Researcher: The site on HypA, a bacterial hydrogenase maturation factor, mixes greasy side chains with acidic ones. How does a minibinder cover such a surface, when burying a charge without a partner is costly?

The target sequence is: MHELSIATLVLDAVNAEANLRPAMRVSRIGVRLGDLAGVDADALTFCFEALIKNTALASAALEIERRPQRNRCSRCNREFVVVNYESACPACGESSTQFVSGDELELAFVEMEEP

The starting binder is: GEEELLITLEEAEEGFAELLKRLEKLIKKAKGKKKKFLKLYYHILKIFHKVYKRLIKKVKNGEFNEEVQKSFEKNTDVLDELAELVDEEDDDDD

Here is the predicted structure of the unmutated complex.
Amino acid sequence: MHELSIATLVLDAVNAEANLRPAMRVSRIGVRLGDLAGVDADALTFCFEALIKNTALASAALEIERRPQRNRCSRCNREFVVVNYESACPACGESSTQFVSGDELELAFVEMEEP
Amino acid sequence: GEEELLITLEEAEEGFAELLKRLEKLIKKAKGKKKKFLKLYYHILKIFHKVYKRLIKKVKNGEFNEEVQKSFEKNTDVLDELAELVDEEDDDDD
């Protein structure tokens, strides 16, 4: 559902960038996607690949840079990766940990090359 | 012609700039998943805004073609779509 909408918007942005250099071809598209972004990476990839089929972007590769949730312990101040939705500090067991990152949903780059 | 294309491009550039300002305000108020989606829309709009600024410069320098004009027409549809998405997120707070 919204993965198709997001893929469409990303594609439109990529096409806008490509039109600045019409003699070049888009080779790679980078999307930074956090585990907490609320977007399924496989679904996004599937939607994107379907949309570029039979277009000038058909040879472009979508690269999704997955980013795990990272939290910081309020007790021992350690930063850690949250695994299996377990947000408690793995070093000291403190359940009060604070979100640092992992909700990214960004168009990171559009790479172009001469055809 | 070229003069009509330039006017249309300048109107679109102003539309993107206005929507970017509106998004900045909404992002400041937003939390969670809503903030993430608004930031994605903001990044996409910044790309379009930079593209239109560069297109305007090319047209003013006498560099234009019909393929650029076709892409511009599609991109104004994107502006409308993004504006609707922003309105939906705003309304959902009610």
């Amino acid at each position: 559902m919204h993965e198709l909408s997001i893929a469409t918007l990303v594609l439109d942005a990529v096409n806008a960038e490509a039109n600045l250099r019409p003699a070049m071809r888009v080779s790679r598209i980078g999307v930074r996607l956090g585990d907490l972004a609320g977007v399924d990476a496989d679904a996004l990839t599937f939607c994107f690949e379907a949309l570029i089929k039979n277009t000038a972007l058909a040879s472009a590769a979508l690269e999704i840079e997955r980013r795990p949730q990272r939290n910081r312990c309020s007790r021992c101040n350690r930063e850690f990766v949250v695994v299996n939705y377990e947000s408690a500090c793995p070093a000291c067991g403190e359940s009060s940990t604070q979100f640092v990152s992992g909700d990214e949903l960004e168009l990171a780059f559009v790479e172009m090359e001469e055809p | 012609g070229e003069e009509e294309l330039l006017i249309t491009l300048e109107e679109a550039e102003e539309g993107f700039a206005e929507l970017l300002k509106r998004l900045e305000k909404l992002i400041k108020k937003a939390k969670g998943k809503k903030k993430k989606f608004l930031k994605l829309y903001y990044h996409i709009l910044k790309i379009f805004h930079k593209v239109y600024k560069r297109l305007i410069k090319k047209v003013k320098n006498g560099e234009f073609n019909e393929e650029v004009q076709k892409s511009f027409e599609k991109n104004t549809d994107v502006l409308d779509e993004l504006a609707e998405l922003v309105d939906e997120e705003d309304d959902d707070d009610d």

Modeller: All the structures and outcomes here come from computation, with nothing measured at the bench. The starting binder has no reliable placement on HypA.

Researcher: What about serine 71 to tyrosine with valine 78 to isoleucine, in the binder's third helix?

Modeller: That mutant ranks worse than the start. Both side chains grow, offering more surface to bury, but the binder still finds no dependable position, so no contacts explain the drop.

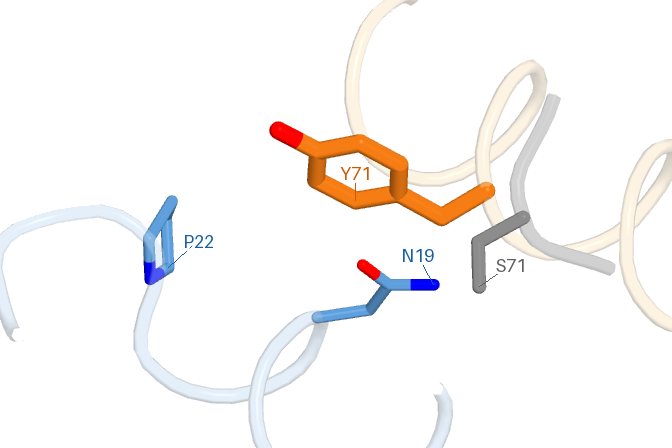
Serine 71 to tyrosine near target Asn19 and Pro22, with the old side chain gray, the new one orange and target residues blue. The close-ups each come from a single predicted structure, whose polar contacts are dashed; the discussion ignores those that don't recur across predictions.

Researcher: And isoleucine 44 to alanine, in the binder's second helix?

Modeller: Predicted binding is reduced. A branched hydrocarbon shrinks to a methyl group, but with neither version convincingly docked, I can't say what it loses.

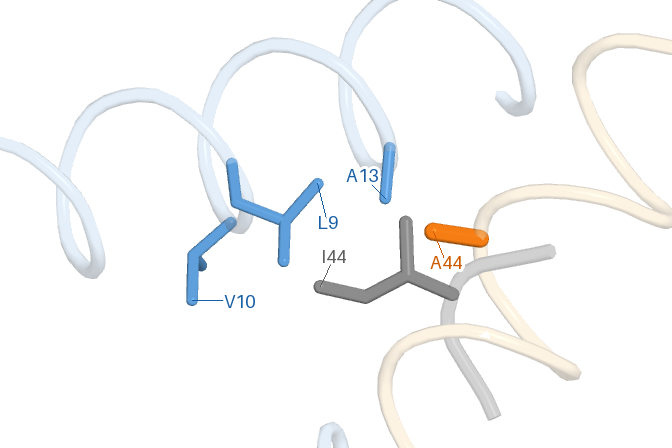
Isoleucine 44 to alanine, with target Leu9, Val10 and Ala13.

Researcher: Further along that helix, arginine 54 to leucine and lysine 58 to glutamate?

Modeller: The pair is computed to be unfavorable. It makes the helix less positive, and the placement remains too uncertain to suggest a cause.

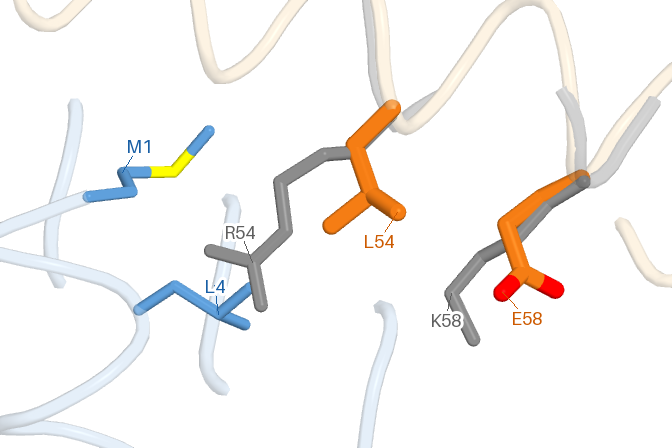
Arginine 54 to leucine and lysine 58 to glutamate near target Met1 and Leu4, with the old binder overlaid on the new pose.

Researcher: Phenylalanine 37 to tyrosine in the second helix, with glutamate 81 to isoleucine in the third?

Modeller: Predicted affinity falls. The binder gains a hydroxyl and sheds a charge without settling on the target. The starting sequence is still the best design so far.

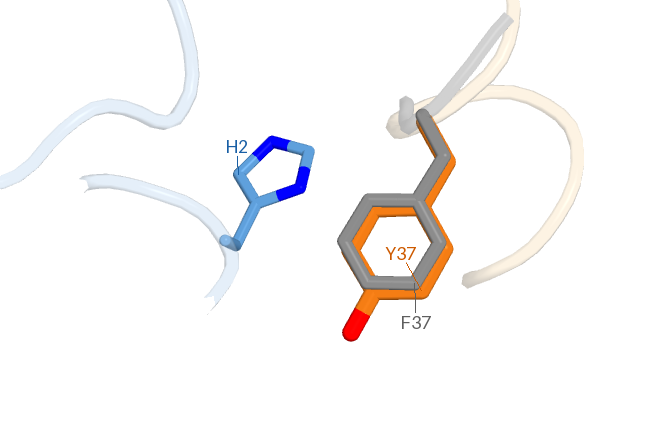
Phenylalanine 37 to tyrosine near target His2, with the old binder overlaid on the new pose.

Researcher: How about arginine 54 to glutamate and, in the third helix, lysine 74 to phenylalanine?

Modeller: The modelled interaction gets far stronger, and both changes are kept. The binder now takes a definite position. Its Glu54 lies against target Leu20, and its Phe74 rests on Asp12, Asn15 and Ala16 of the target helix. Alanine's small side chain plausibly leaves room for a ring to lie close, though this mutant can't divide the credit between the changes.

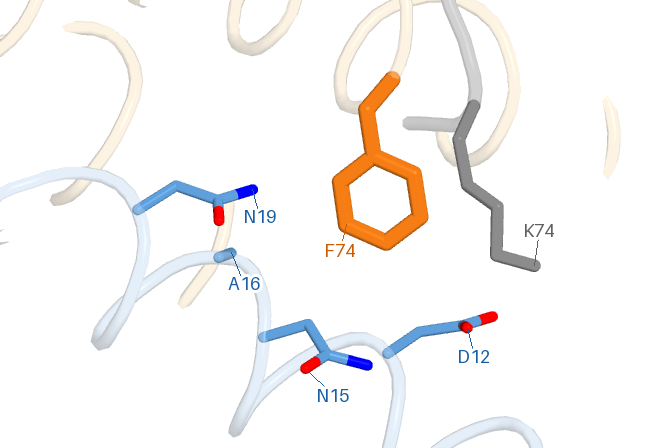
Lysine 74 to phenylalanine, with target Asp12, Asn15, Ala16 and Asn19.

Researcher: On that design, what does lysine 36 to isoleucine do, early in the second helix?

Modeller: Predicted binding is improved, making this the best design so far. The binder's lysine hydrogen-bonds to the backbone of target Leu36 and touches target Ala37. Isoleucine gives up the bond, keeps Ala37, and reaches target Asp103 and Leu105. I infer that nonpolar burial is worth more here than a hydrogen bond for which water competes.

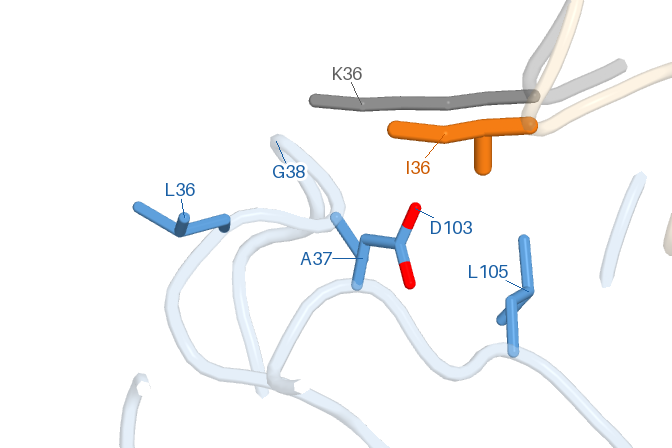
Lysine 36 to isoleucine, with target Leu36, Ala37, Asp103 and Leu105.

Researcher: Then isoleucine 36 to aspartate, with leucine 40 to valine one turn along?

Modeller: This mutant ranks far worse, and the binder's placement becomes unreliable again. Its Ile36 and Leu40 both lean on target Leu105, with Leu40 also meeting Ile6. Aspartate could be repelled by target Asp103, and valine may be too short to reach. Either could be responsible.

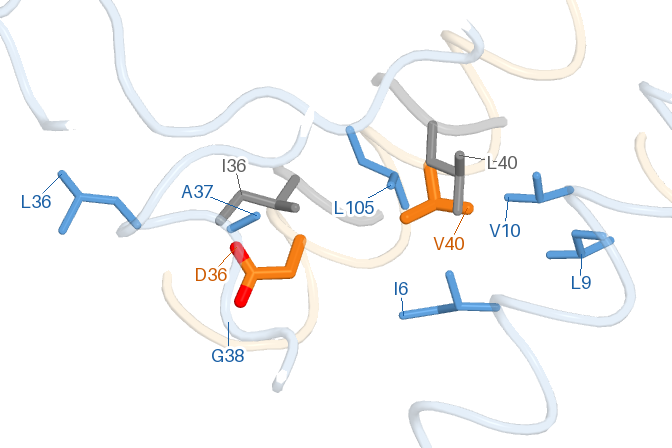
Leucine 40 to valine and isoleucine 36 to aspartate, with target Ile6, Ala37 and Leu105.

Researcher: What about histidine 43 to arginine, in the middle of that helix?

Modeller: Predicted affinity falls. The binder's histidine fits against Glu106 and Leu107 on a target strand and hydrogen-bonds to the Leu107 backbone. Arginine makes a salt bridge with Glu106 but leaves Leu107. Binder Ile44, Ile47 and Val51 also lose their respective contacts with target Leu9, Leu107 and Glu17. The new charge pair apparently can't repay that looser fit.

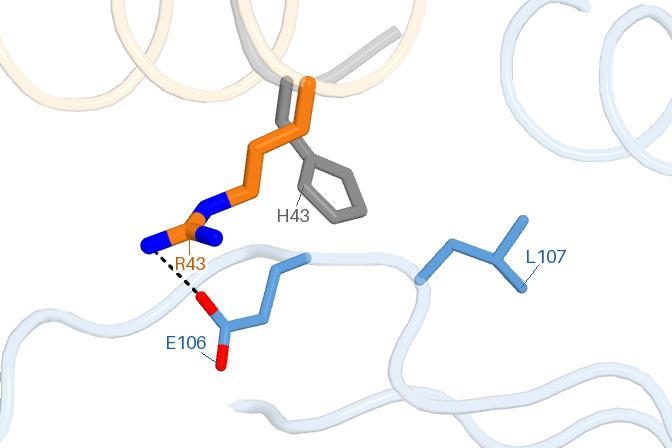
Histidine 43 to arginine, with target Glu106 and Leu107.

Researcher: Suppose we take isoleucine 36 to lysine and phenylalanine 74 to aspartate?

Modeller: Predicted binding is sharply reduced. Binder Lys36 only grazes target Leu36 and Ala37, and Asp74 holds no lasting contact. Binder Ser71 gains a hydrogen bond to target Asn19, but the salt bridge from binder Lys50 to target Glu17 breaks. Lys36 undoes an earlier gain, and replacing the ring with an acid near target Asp12 probably adds to the damage.

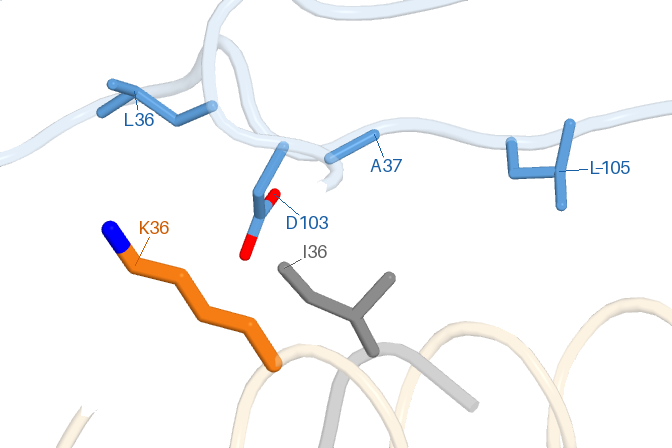
Isoleucine 36 to lysine, with target Leu36, Ala37, Asp103 and Leu105.

Researcher: And tyrosine 41 to alanine with isoleucine 44 to valine, both in the second helix?

Modeller: The modelled interaction gets weaker. Binder Tyr41 covers target Leu9, which alanine can't steadily reach. Val44 keeps isoleucine's contacts with target Leu9 and Ala13 but loses Val10. Binder Phe37 and Leu40 pick up Leu9, seemingly without making up for the missing bulk.

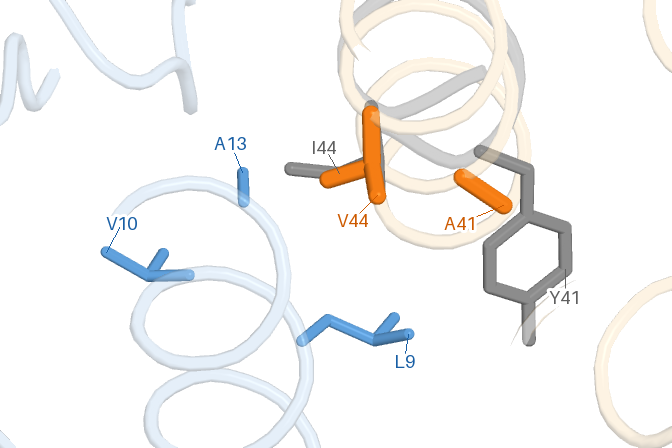
Isoleucine 44 to valine and tyrosine 41 to alanine, with target Leu9, Val10 and Ala13.

Researcher: Phenylalanine 48 to lysine, another turn along?

Modeller: That change is computed to be unfavorable. The binder's ring spans target Asp12, Ala13 and Ala16, whereas lysine forms a salt bridge with Asp12 and abandons the alanines. The binder shifts, parting its Phe37 from target His2, its Lys50 from Glu17 and its Glu67 from Pro22. The ring appears to help seat the whole helix.

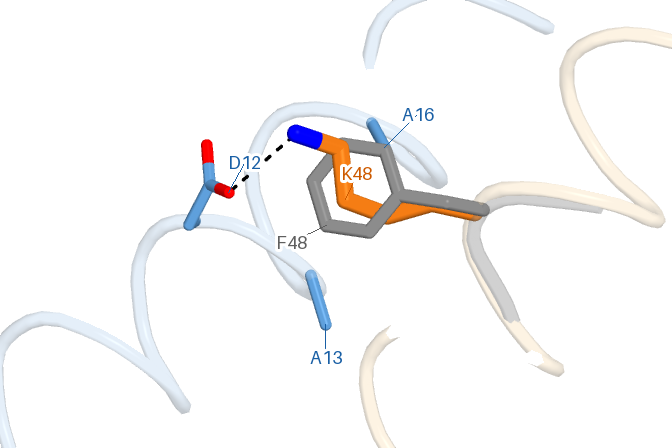
Phenylalanine 48 to lysine, with target Asp12, Ala13 and Ala16.

Researcher: What of isoleucine 44 to phenylalanine and glutamate 54 to leucine, on the same helix?

Modeller: It ranks worse than the best design so far. Binder Leu54 meets target Leu20 as glutamate does. Phe44 keeps isoleucine's partners and adds target Leu105 and Leu107, while binder Phe48 gains Leu9. However, binder Ile36 loses target Leu105, Phe37 loses Ile6, and His43 loses its side-chain packing with Leu107. The larger ring may crowd its neighbours, though Leu54 could contribute too.

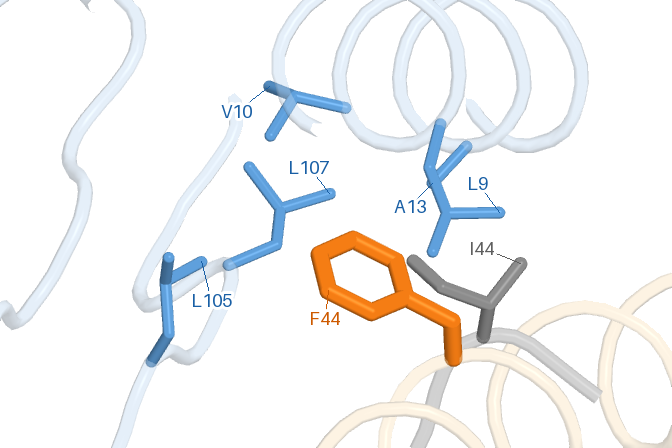
Isoleucine 44 to phenylalanine, with target Leu9, Val10, Ala13, Leu105 and Leu107.

Researcher: How do phenylalanine 37 to tyrosine and leucine 40 to phenylalanine fare, early in that helix?

Modeller: Predicted affinity rises, and both are carried forward. Binder Phe40 retains leucine's contacts with target Ile6 and Leu105 and extends to Met1, Leu9 and Val10. At binder position 37, the ring leaves target His2 and Ile6 for Met1, with tyrosine hydrogen-bonding to its backbone. Binder Tyr41 also gains Met1, while Ile44 loses Ala13. The pair seems to fill this nonpolar patch more completely, but neither change is isolated. Tyr37 also appears in an earlier, worse-ranked mutant, so its setting may matter.

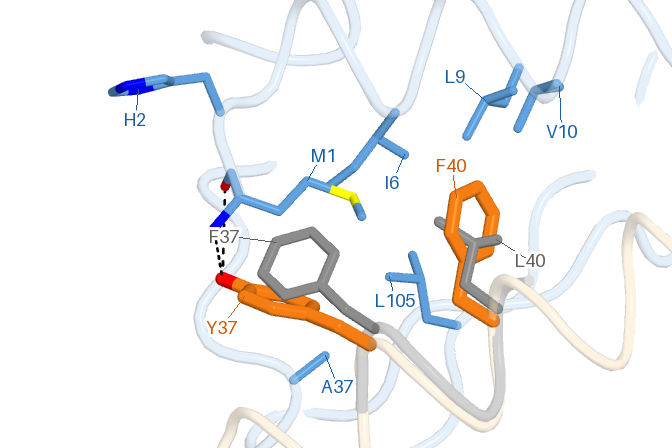
Leucine 40 to phenylalanine and phenylalanine 37 to tyrosine, with target Met1, His2, Ile6, Leu9, Val10 and Leu105.

Researcher: From there, phenylalanine 40 to isoleucine and glutamate 54 to aspartate?

Modeller: The modelled interaction gets much weaker, and no trustworthy placement remains. Isoleucine is smaller than the ring and branches near the backbone, so it may fill the patch poorly. Aspartate has less reach toward target Leu20 and suits helices less than glutamate. I can't separate those effects.

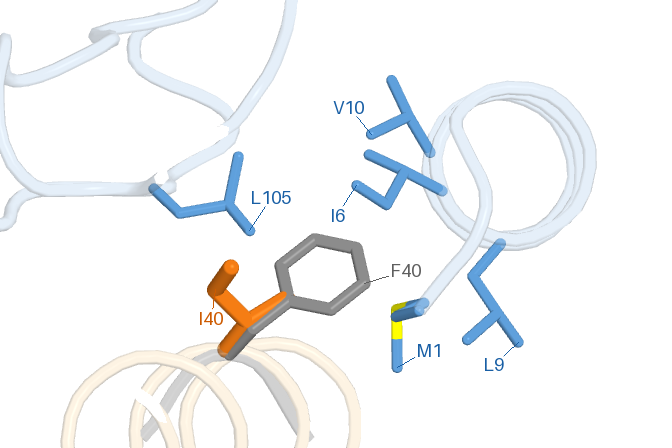
Phenylalanine 40 to isoleucine, overlaid on the earlier design's pose, with target Met1, Ile6, Leu9, Val10 and Leu105.

Researcher: And phenylalanine 40 to lysine with lysine 50 to valine, also in the second helix?

Modeller: Together they are computed to be strongly unfavorable, again leaving the binder without a settled position. In the previous arrangement, Lys40 would put a charge among the target's hydrocarbons, and Val50 couldn't form the salt bridge to target Glu17. Both are plausible costs.

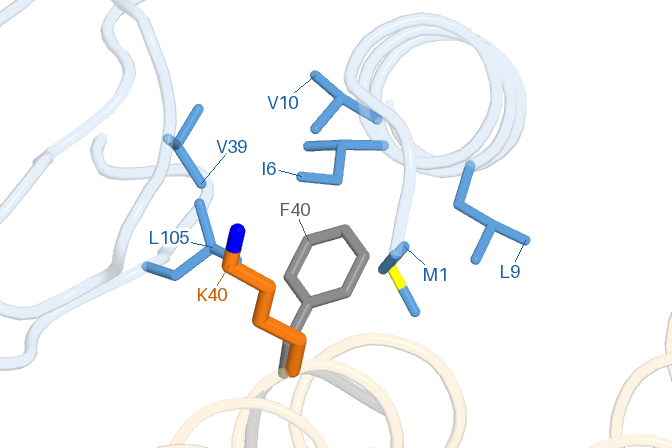
Phenylalanine 40 to lysine, overlaid on the earlier design's pose, with target Met1, Ile6, Leu9, Val10 and Leu105.

Researcher: What about phenylalanine 40 to glutamine and histidine 43 to asparagine?

Modeller: Predicted binding is reduced. Binder Gln40 hydrogen-bonds to target His2 and the backbones of Ala37 and Asp103, but keeps only Leu105 of the ring's partners. Asn43 merely brushes target Leu105 and Glu106, losing histidine's bond to Leu107. Binder Tyr37 and Tyr41 move from target Met1 to His2, with Tyr37 bonding to the Gly38 backbone. The added hydrogen bonds apparently don't compensate for the lost packing.

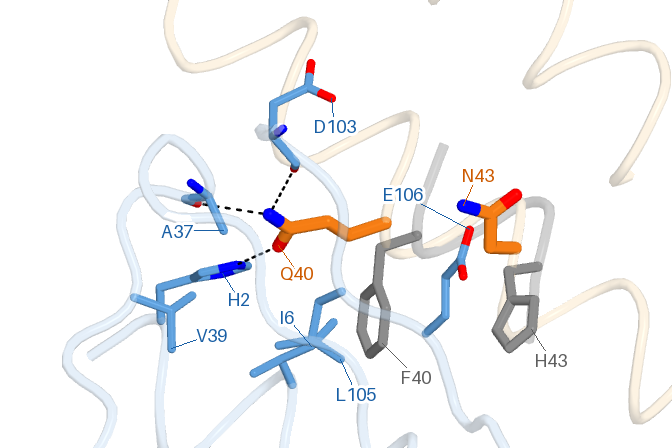
Phenylalanine 40 to glutamine and histidine 43 to asparagine, with target His2, Ala37, Asp103, Leu105 and Glu106.

Researcher: In the third helix, valine 78 to methionine and glutamate 81 to lysine?

Modeller: This mutant ranks better, and both changes stay. Binder Glu81 sits close to target Asp12, acid against acid. Lysine turns that into a salt bridge and lays its chain against target Leu9, which binder Leu85 now touches too. Met78 contacts Asp12 as valine does. The charge reversal is the likelier explanation, although methionine may help.

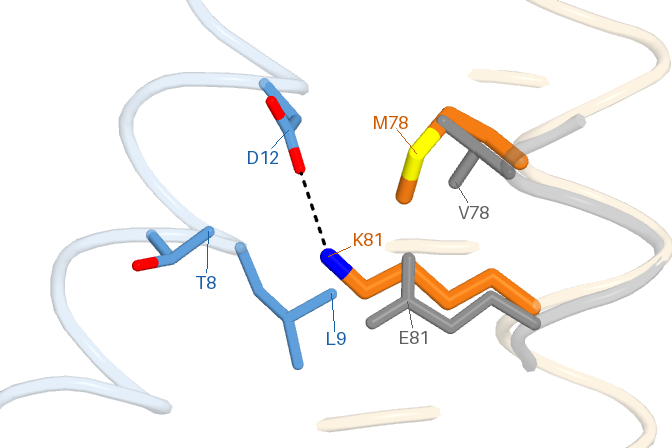
Glutamate 81 to lysine and valine 78 to methionine, with target Thr8, Leu9 and Asp12.

Researcher: Which design is best overall?

Modeller: That last mutant, which ranks far better than the start and has a confidently predicted interface. It carries Ile36, Tyr37, Phe40, Glu54, Phe74, Met78 and Lys81.

Its sequence is: GEEELLITLEEAEEGFAELLKRLEKLIKKAKGKKKIYLKFYYHILKIFHKVYKELIKKVKNGEFNEEVQKSFEFNTDMLDKLAELVDEEDDDDD

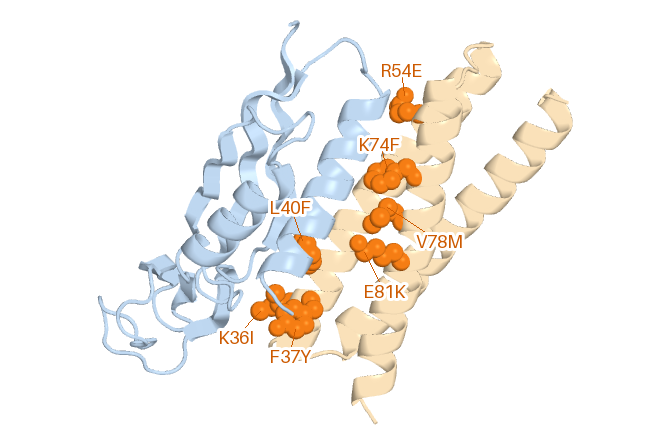
The final complex, with the target pale blue, the binder pale orange and side chains that differ from the start as orange spheres.

Researcher: So what does HypA want from a binder?

Modeller: The predictions favor a largely nonpolar face on the binder's second helix, supported by its third. Binder position 40 does best with an aromatic ring between target Met1, Ile6, Leu9, Val10 and Leu105, flanked by nonpolar Ile36 and aromatic Tyr37 and Tyr41. Position 44 seems to suit the medium bulk of isoleucine. Binder Phe48 and Phe74 cover the target helix around Ala16, while His43 holds the strand backbone at Leu107.

Around that core, the modelled binder pairs lysines with target acids: Lys39 with Asp103, Lys50 with Glu17 and Lys81 with Asp12. The predictions disfavor binder acids facing Asp12 or Asp103, small or polar side chains in the core, and salt bridges bought at the expense of close packing. Many of these preferences rest on paired changes, so they are firmer for the combinations than for single residues.